# A helical minibinder for a BamD-like domain

A protein surface that mixes charged side chains, aromatic rings and exposed backbone poses a chemical problem. A binder gains by covering nonpolar atoms, but it pays for every polar group it strips of water without supplying a new partner. Here that surface belongs to an outer membrane lipoprotein BamD-like domain-containing protein from Bacteroidota.

Target sequence: MCAQISLLNTIYLHRFLKFIFYPFLIFIFCHCSEYNKVLKGSDYNLKYEKAIEYYNNDKCYKSLPLLEELMSYFRMTNKGEDVYYYYAKNQYCMGDFYLAGYYFKRFVKNFPQSNRVEECAFSSAICLMMNSPDYYLDQTESYKAIDEFQLFMSKYPNSYLIDSCNNMVNNLRNRLELKSFEKGKLYFKMEKYRSATIALNTTILEFPNTKYKEEVLFLILKSNFLFASNSINSKKLVRFEESIKSYYTFVDSFKNSKFAKEAESFYLASLKELEKIKKPSNGI

Starting minibinder, 93 residues: DGDPGDVIFLLLFFIFIYVFGRDYLSPNEKKQIKRLLRNFLEALDDGDGKLSPRQYKRFKRIAKRMMKRVLKNFDEKEEFKDLLLLDDDEELE

Predicted structure:
């Protein structure tokens, strides 16, 4: 009984593998054979047509070896622009945004009369944006991307891509704003209140209309208060005066804040400390 | 071309970038890695587990660039925690 069951399972497994596996193998074999013939052949017009076909079908790994050969062969011909364009696009499809951005920018330089210059200039800026990291990391690529989008809008002010450029610039600026705000909050969490006030004031200078303004101004006030409270007596006067100044800046902007009660408590405490400093008791 | 060790090394490299690099990459960079890994696996499937020397060189270059990005972002995440401290301990109680 166990041997008969094992034999039947073996027969069904072999039938199942043959039924599924052979059609799959035949399908794969036919497709690979056609590609290798094109790749190894010398019909450059066919290579061109197939390179575009593979790109359009999201088979960029098949398109790329063809395009690399065609870049040399058609370099000084009327197809040179088309091959160059698809080479840049194919690098983007492959996920090589550094190389794609380079070739998009070179396309604009090499083919300035092309009707594709706007697309390629825009795509160059998109590549910089695609290389930009999360907010807590170095934002060099984000600044470069903003500059490239702004350059695009200056050079092509009537482009249908202007709204997309503005949206991308806004998204990148929101990331820079978030980094600036989170850096100031990190100093505050570390109890480095002088560094916190400098970083948070920099956020206001760089982003005067920041959506974090309420919390930024409150943390500046709280940081100034705690900095003064932790200072030696010779520094307390100046630092409590700065805390009071930052309170007025806060309430001028946010009269009905969720922080209003706590902010007022720092103000009143600061006034009390200044009174002690300016009119100390007679040696008691 | 088609050295199994080199192909396995590239596969492990892309898997490492996707699994261990995810906390150091933006959402756009994660989409990039997914697209790149799909292209790599499709190239392997079409070549019966082999890459041409040109395909191997291309994928290797892209993988090196992405690893450099992950390592840079790892270092910079640590630098974000090492901020300039301007507080003067002599002026604090």
């Amino acid at each position: 009984m166990c041997a008969q069951i094992s034999l039947l399972n073996t027969i069904y497994l072999h039938r199942f593998l043959k039924f599924i596996f052979y059609p799959f193998l035949i399908f794969i074999f036919c497709h690979c054979s056609e590609y290798n013939k094109v790749l190894k052949g010398s019909d450059y017009n066919l290579k061109y047509e197939k390179a575009i076909e593979y790109y359009n079908n999201d088979k960029c790994y098949k398109s790329l070896p063809l395009l690399e050969e065609l870049m040399s062969y058609f370099r000084m011909t009327n197809k040179g622009e088309d091959v160059y364009y698809y080479y840049a696009k194919n690098q983007y499809c492959m996920g090589d945004f550094y190389l794609a951005g380079y070739y998009f920018k070179r396309f604009v330089k090499n083919f300035p009369q092309s009707n594709r210059v706007e697309e390629c200039a825009f795509s160059s800026a998109i590549c910089l944006m695609m290389n930009s990291p999360d907010y807590y990391l170095d934002q060099t690529e984000s600044y470069k991307a903003i500059d490239e989008f702004q350059l695009f809008m200056s050079k092509y002010p009537n482009s249908y891509l202007i709204d997309s450029c503005n949206n991308m610039v806004n998204n990148l600026r929101n990331r820079l704003e978030l980094k600036s705000f989170e850096k100031g909050k990190l100093y505050f969490k570390m109890e480095k209140y002088r560094s916190a006030t400098i970083a948070l004031n920099t956020t206001i200078l760089e982003f005067p209309n920041t959506k974090y303004k309420e919390e930024v101004l409150f943390l500046i006030l709280k940081s100034n208060f705690l900095f003064a409270s932790n200072s030696i007596n010779s520094k307390k006067l100046v630092r409590f005066e700065e805390s009071i100044k930052s309170y007025y800046t806060f309430v001028d902007s946010f009269k009905n804040s969720k922080f209003a009660k706590e902010a007022e408590s720092f103000y009143l405490a600061s006034l009390k400390e200044l009174e002690k400093i300016k009119k100390p008791s007679n040696g008691i | 071309d088609g050295d199994p060790g080199d192909v396995i090394f590239l596969l492990l490299f892309f898997i490492f970038i996707y699994v261990f690099g995810r906390d150091y990459l933006s959402p756009n960079e994660k989409k990039q890695i997914k697209r790149l890994l799909r292209n790599f696996l499709e190239a392997l499937d079409d070549g019966d587990g082999k890459l041409s020397p040109r395909q191997y060189k291309r994928f290797k270059r892209i993988a090196k660039r992405m690893m450099k990005r992950v390592l840079k972002n790892f270092d910079e995440k640590e630098e974000f925690k090492d901020l300039l401290l301007l507080d003067d301990d002599e002026e604090l109680e």

All structures and binding outcomes here are computed predictions, and none comes from an assay.

Each design is made from the best one so far, called the baseline, and compared with it. Edits carry forward only when a design becomes the baseline. Target residues are always marked as such; all others belong to the binder.

## Helices 2 and 3

What does N39D/N73G/E76L do to the starting design? N39 lies in helix 2, and N73 and E76 in helix 3. None has assignable contacts, because the starting binder cannot be placed reliably on the target.

The design is a poorer predicted binder and is set aside. Its placement is also uncertain, so contacts offer no explanation.

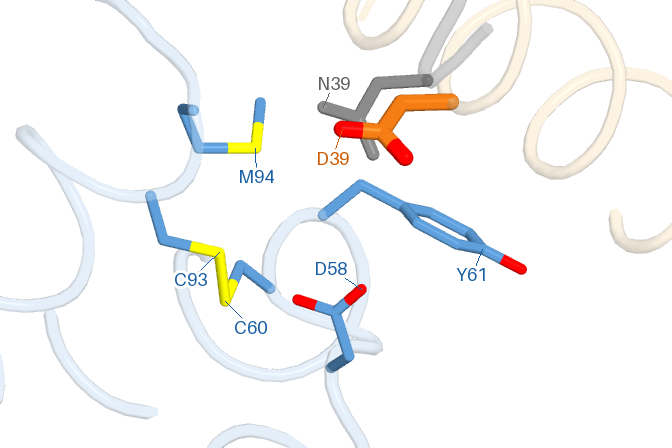
N39D near target D58, Y61, C93 and M94, with the old side chain in gray, the new one in orange and target residues in blue. Dashes in these pictures mark polar contacts in a single prediction; the discussion ignores those that don't recur across predictions.

How does L36Q fare? It replaces a nonpolar helix 2 residue, whose partners are likewise unknown, with an amide.

The predicted effect is about neutral. No dependable binding position emerges, and the starting design remains the baseline.

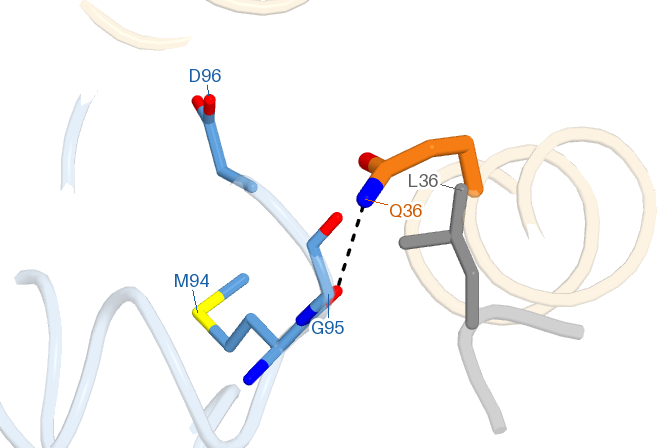
L36Q with target M94, G95 and D96.

What follows from E29Q/L83F? The edits remove a negative charge from helix 2 and add an aromatic ring to helix 3, again at positions without defined partners.

This is a better predicted binder and becomes the baseline. The binder now takes a defined position, where Q29 rests against target N131 and hydrogen-bonds to its backbone, while F83 only grazes target K183. Unlike glutamate, glutamine can donate a hydrogen bond to a backbone carbonyl, which may help, but neither edit is tested alone.

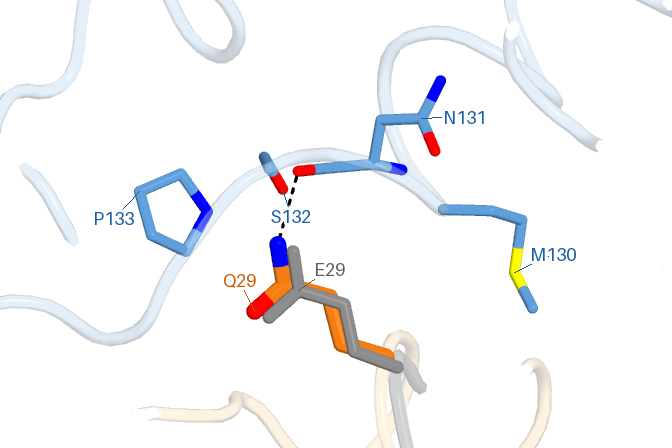
E29Q beside target M130, N131, S132 and P133.

## The far end of helix 3 and the tail

What happens with L84A/L92S? L84 in helix 3 touches target Y187, and L92 in the tail lies against target F227 and N230.

Predicted binding is essentially unchanged, and the baseline stays. Neither new residue holds a lasting contact, and E91 loses its links to target I232 and K235. These contacts apparently contribute little.

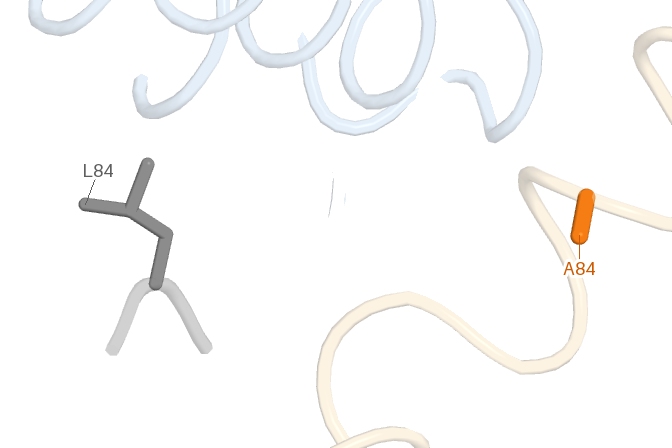
L84A, with the old binder laid onto the new pose and no target residue near enough to draw.

How does D82A/E93D compare? D82 in helix 3 has no regular partner, while E93 in the tail touches target I232 and forms a backbone-to-backbone hydrogen bond with target N230.

The predicted effect is negligible, so the edits are dropped. Neither new residue engages the target, and D87 parts from target K192, as E91 does from target I232 and K235. The tail's contacts again look dispensable.

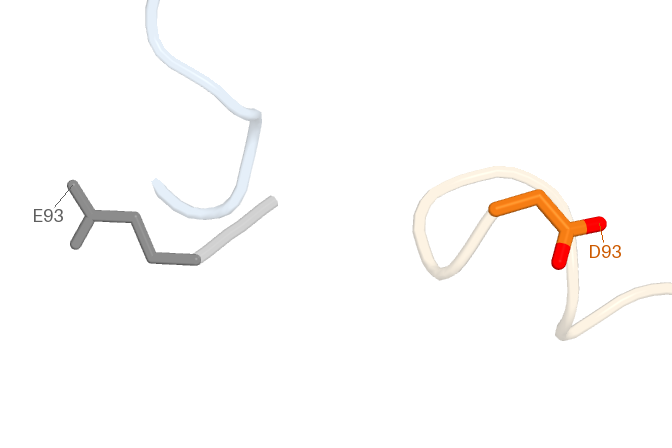
E93D, with the old binder laid onto the new pose and no target residue within drawing range.

What comes of N39G/E76Q/L92D? N39 hydrogen-bonds to the backbone of target C93 and touches target M94. E76 bonds to the backbone of target D138, despite their like charges, and L92 meets target F227 and N230.

The design is a far poorer predicted binder and is discarded. It no longer has a reliable position on the target. Glycine removes the side chain at 39 and tends to loosen helices, which is a plausible cause, though the other edits may share the blame.

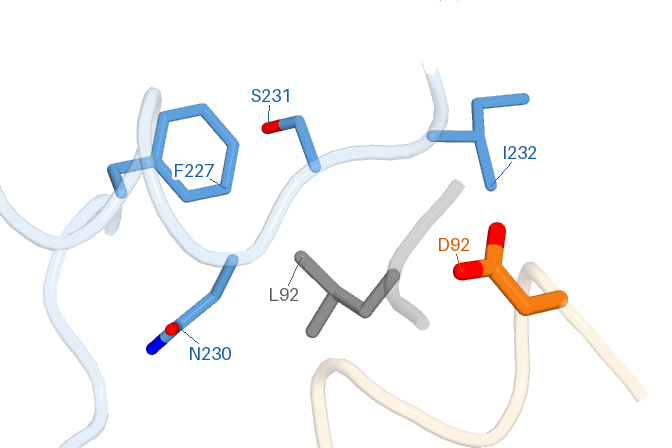
L92D laid onto the earlier pose, near target F227, N230, S231 and I232.

## Along helix 3

What is the effect of R58I? R58 in helix 3 leans on target L64 and forms a salt bridge with target E68.

The predicted effect is large and positive, making this the baseline. I58 fits against target L64, P65 and E68. Elsewhere, D46 gains a salt bridge to target K59 and contact with target K62, and R54 reaches target L39. E42 gives up its bridge to target K59, and E76 no longer leans on target D138.

A compact hydrocarbon side chain probably suits the leucine and proline surface better than flexible, charged arginine. An exposed salt bridge often yields little, because water already satisfies both partners.

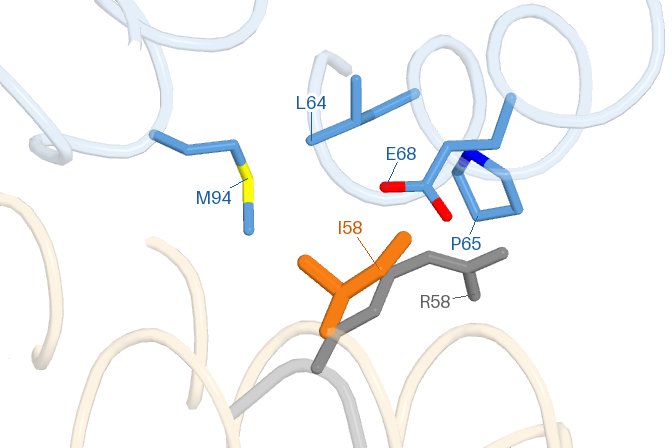
R58I among target L64, P65, E68 and M94.

Where does Q32L/D88W/E91M lead? Q32 in helix 2 touches target F97 and hydrogen-bonds to target N131. In helix 3, D88 has no lasting contact, while E91 forms salt bridges with target K235 and R239 and a backbone hydrogen bond with target I232.

This is a much poorer predicted binder, and the baseline stands. L32 touches target G95 and F97 but cannot replace the hydrogen bond, and W88 and M91 find no steady partners. The binder shifts, gaining some contacts but losing the bonds from Q29 and N39 to the target backbone. The missing amide at 32 may be responsible, although it is not isolated.

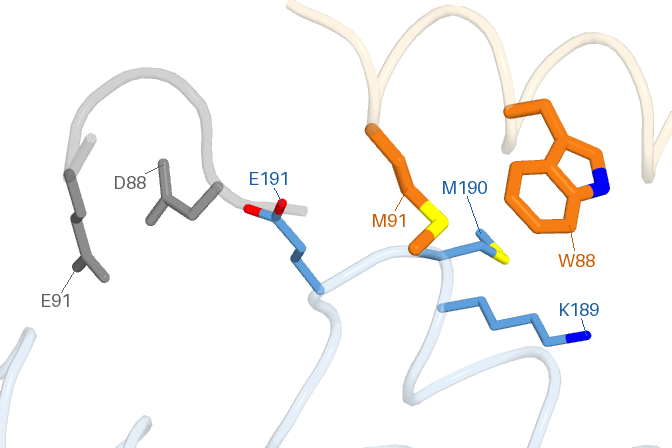
E91M and D88W with target K189, M190 and E191, the old binder laid onto the new pose.

What does E42A/F59L change? E42 in helix 2 and F59 in helix 3 both touch target Y61, and F59 also meets target M94.

Predicted binding stays about level, and the edits are not kept. A42 still reaches target Y61, whereas L59 retains only target M94. Gains elsewhere, such as R61 against target L99, may offset losses such as R65 against target D96.

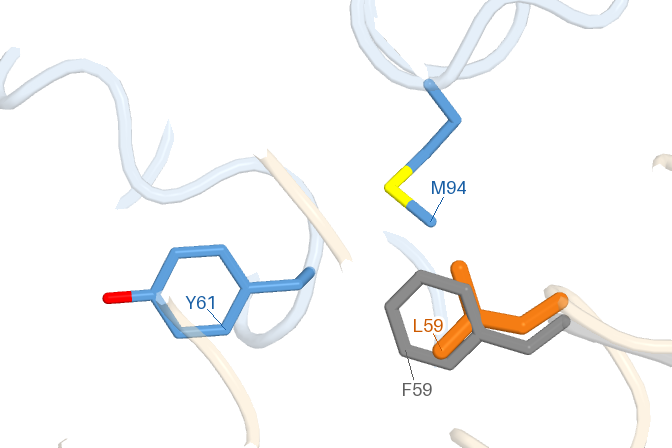
F59L next to target Y61 and M94.

What does E91T do on its own? It replaces the glutamate that pairs with target K235 and R239 and bonds through its backbone to target I232.

The predicted effect is roughly nil, leaving the baseline in place. T91 touches target F227, and neighboring E90 takes over at target K235 and R239. This acidic stretch seems able to trade one partner for another.

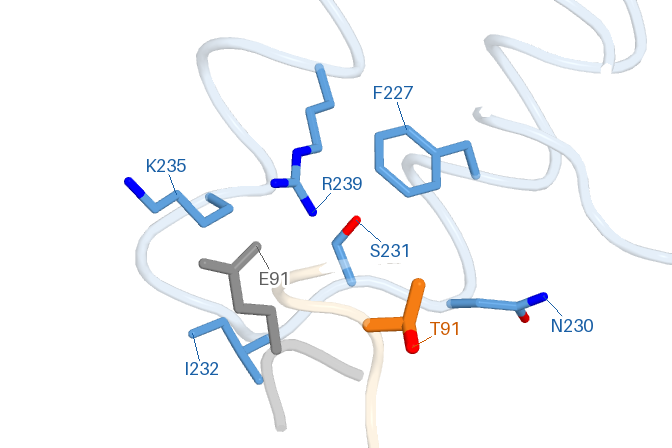
E91T with target F227, I232, K235 and R239.

## The face of helix 2 and its neighbors

How does R35M/I62K/F80Y turn out? R35 in helix 2 lies across target C93, M94, G95 and F97. In helix 3, I62 touches target M94 and D96, and F80 touches target Y136 and L186.

The design is a better predicted binder and becomes the baseline. M35 covers target G95 and F97, and Y80 keeps only target L186. K62 preserves the isoleucine's contacts while adding a salt bridge to target D96 and a hydrogen bond to target Q91.

Methionine plausibly suits the aromatic patch, and lysine offers both a hydrocarbon stem and a charge to match the aspartate. The contributions of the three edits cannot be separated.

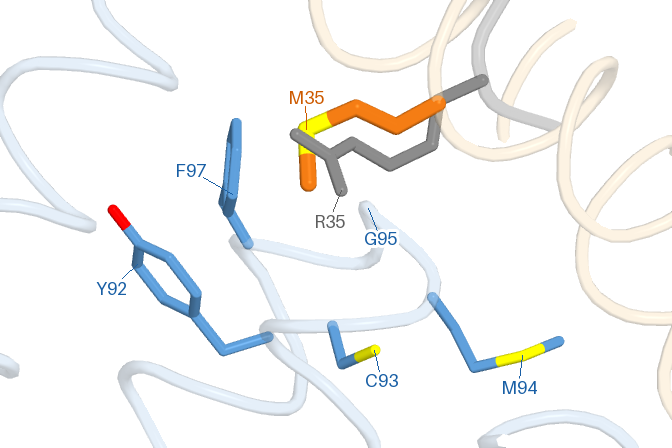
R35M beside target C93, M94, G95 and F97.

What results from R38K/G47L/D88S? In helix 2, R38 just brushes target C93 and G47 has no regular partner. In this baseline, D88 hydrogen-bonds to target S195.

The predicted effect is strongly negative, and the edits are discarded. The binder can no longer be placed with confidence, which such sparse contacts do not explain. Leucine at 47 might disturb the fold, since glycine allows backbone shapes that other residues resist.

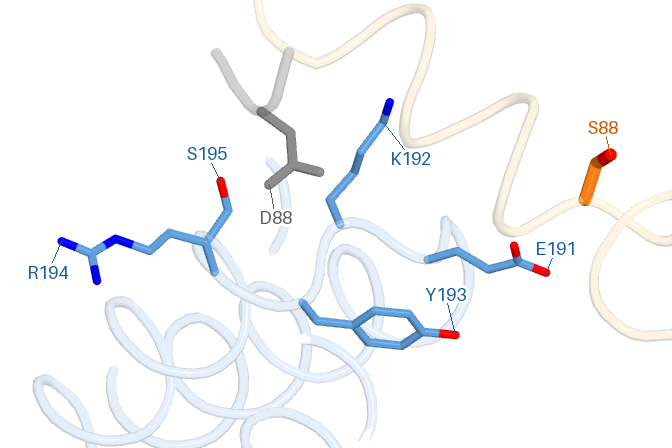
D88S laid onto the earlier pose, near target K192, R194 and S195.

What difference does N39R make? N39 sits against target Y61 and M94 and hydrogen-bonds to the backbone of target C93.

The design is a comparable predicted binder and is not adopted. R39 keeps that bond and the contact with target M94, touches target C60, and adds a salt bridge and a backbone hydrogen bond to target D58. The cost of ordering a long, charged side chain may cancel these gains.

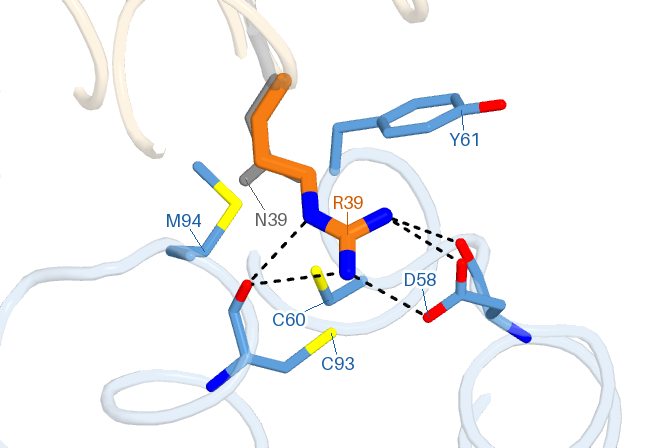
N39R among target D58, C60, Y61, C93 and M94.

How does the binder respond to E42T/D46F/E91K? E42 touches target Y61, and E91 now touches target R194. D46 in helix 2 forms a salt bridge with target K59, hydrogen-bonds to target Y61 and rests against target K62.

It becomes a far poorer predicted binder, so the baseline holds. No trustworthy placement remains. Phenylalanine can make neither of the aspartate's polar interactions, and positions 42 and 91 tolerate other edits. D46F is therefore the leading suspect, though unproven.

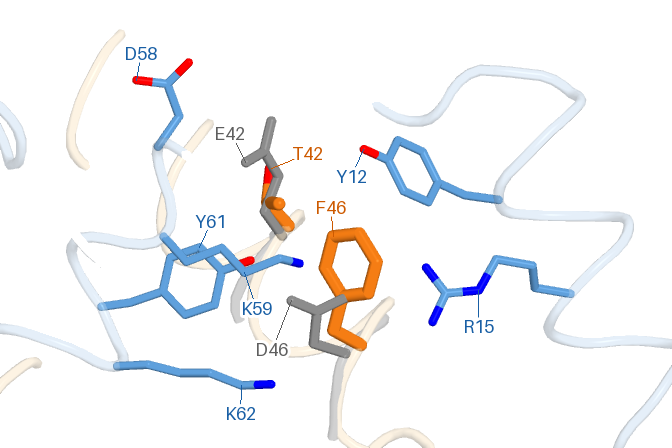
D46F and E42T laid onto the earlier pose, near target R15, K59, Y61 and K62.

## Binder positions 84 and 39

What does L84A do by itself? In the current baseline, L84 nestles against target L186, Y187 and M190.

Predicted binding hardly moves, and the edit is not kept. A84 only skims target Y187, but F83 now meets that ring, and R69 gains links to target N131 and E141. These adjustments may compensate for the smaller side chain.

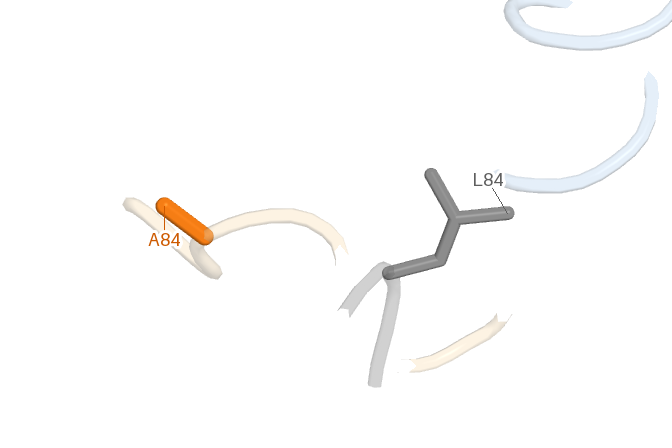
L84A, with the old binder laid onto the new pose and no target residue close enough to show.

And what of N39R/M67A/L84A? N39 contacts target Y61, C93 and M94, L84 contacts target L186, Y187 and M190, and M67 in helix 3 has no steady partner.

The predicted effect is again close to neutral, and the baseline is retained. R39 reaches target D58 while staying bonded to target C93, A84 grazes target Y187, and A67 makes no lasting contact. New contacts near the tail bring no evident benefit, in keeping with its apparently minor role.

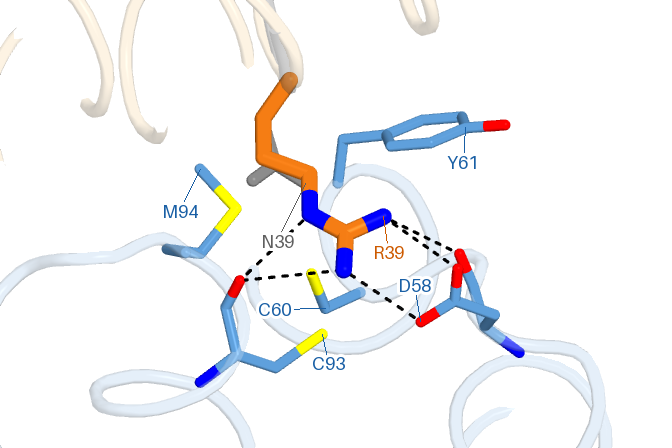
N39R with target D58, C60, C93 and M94.

## What the target asks of a binder

The best design overall carries E29Q/R35M/R58I/I62K/F80Y/L83F. It is a far better predicted binder than the start, with a confidently modelled interface.

Final sequence: DGDPGDVIFLLLFFIFIYVFGRDYLSPNQKKQIKMLLRNFLEALDDGDGKLSPRQYKIFKRKAKRMMKRVLKNFDEKEEYKDFLLLDDDEELE

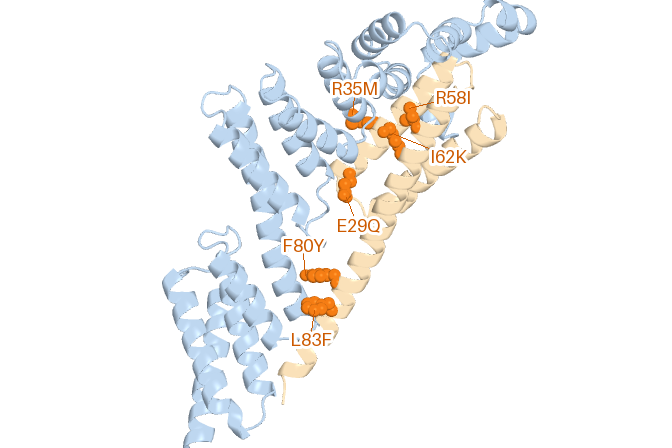
The final complex, with the target in pale blue, the binder in pale orange and side chains that differ from the start as orange spheres.

The predictions favor an interface carried by helix 2 and the early part of helix 3. The clearest preference is for a nonpolar side chain such as isoleucine at binder position 58, against target L64 and P65.

Grouped edits suggest, less firmly, neutral amides at binder positions 29 and 32 for target N131, methionine at 35 beside target F97, and lysine at 62 for target Q91 and D96. They also point to an acid at 46 for target K59 and Y61. At 39, either asparagine or arginine supplies a hydrogen bond to the backbone of target C93.

The predictions disfavor combinations that put glycine at 39 or nonpolar residues at 32 or 46, and they urge caution at 38, 47, 76 and 88, which are edited only in poorer designs. Contacts at 84 and in the tail come and go with little predicted effect, so preserving the polar partnerships of helix 2 appears to matter more than adding contacts there.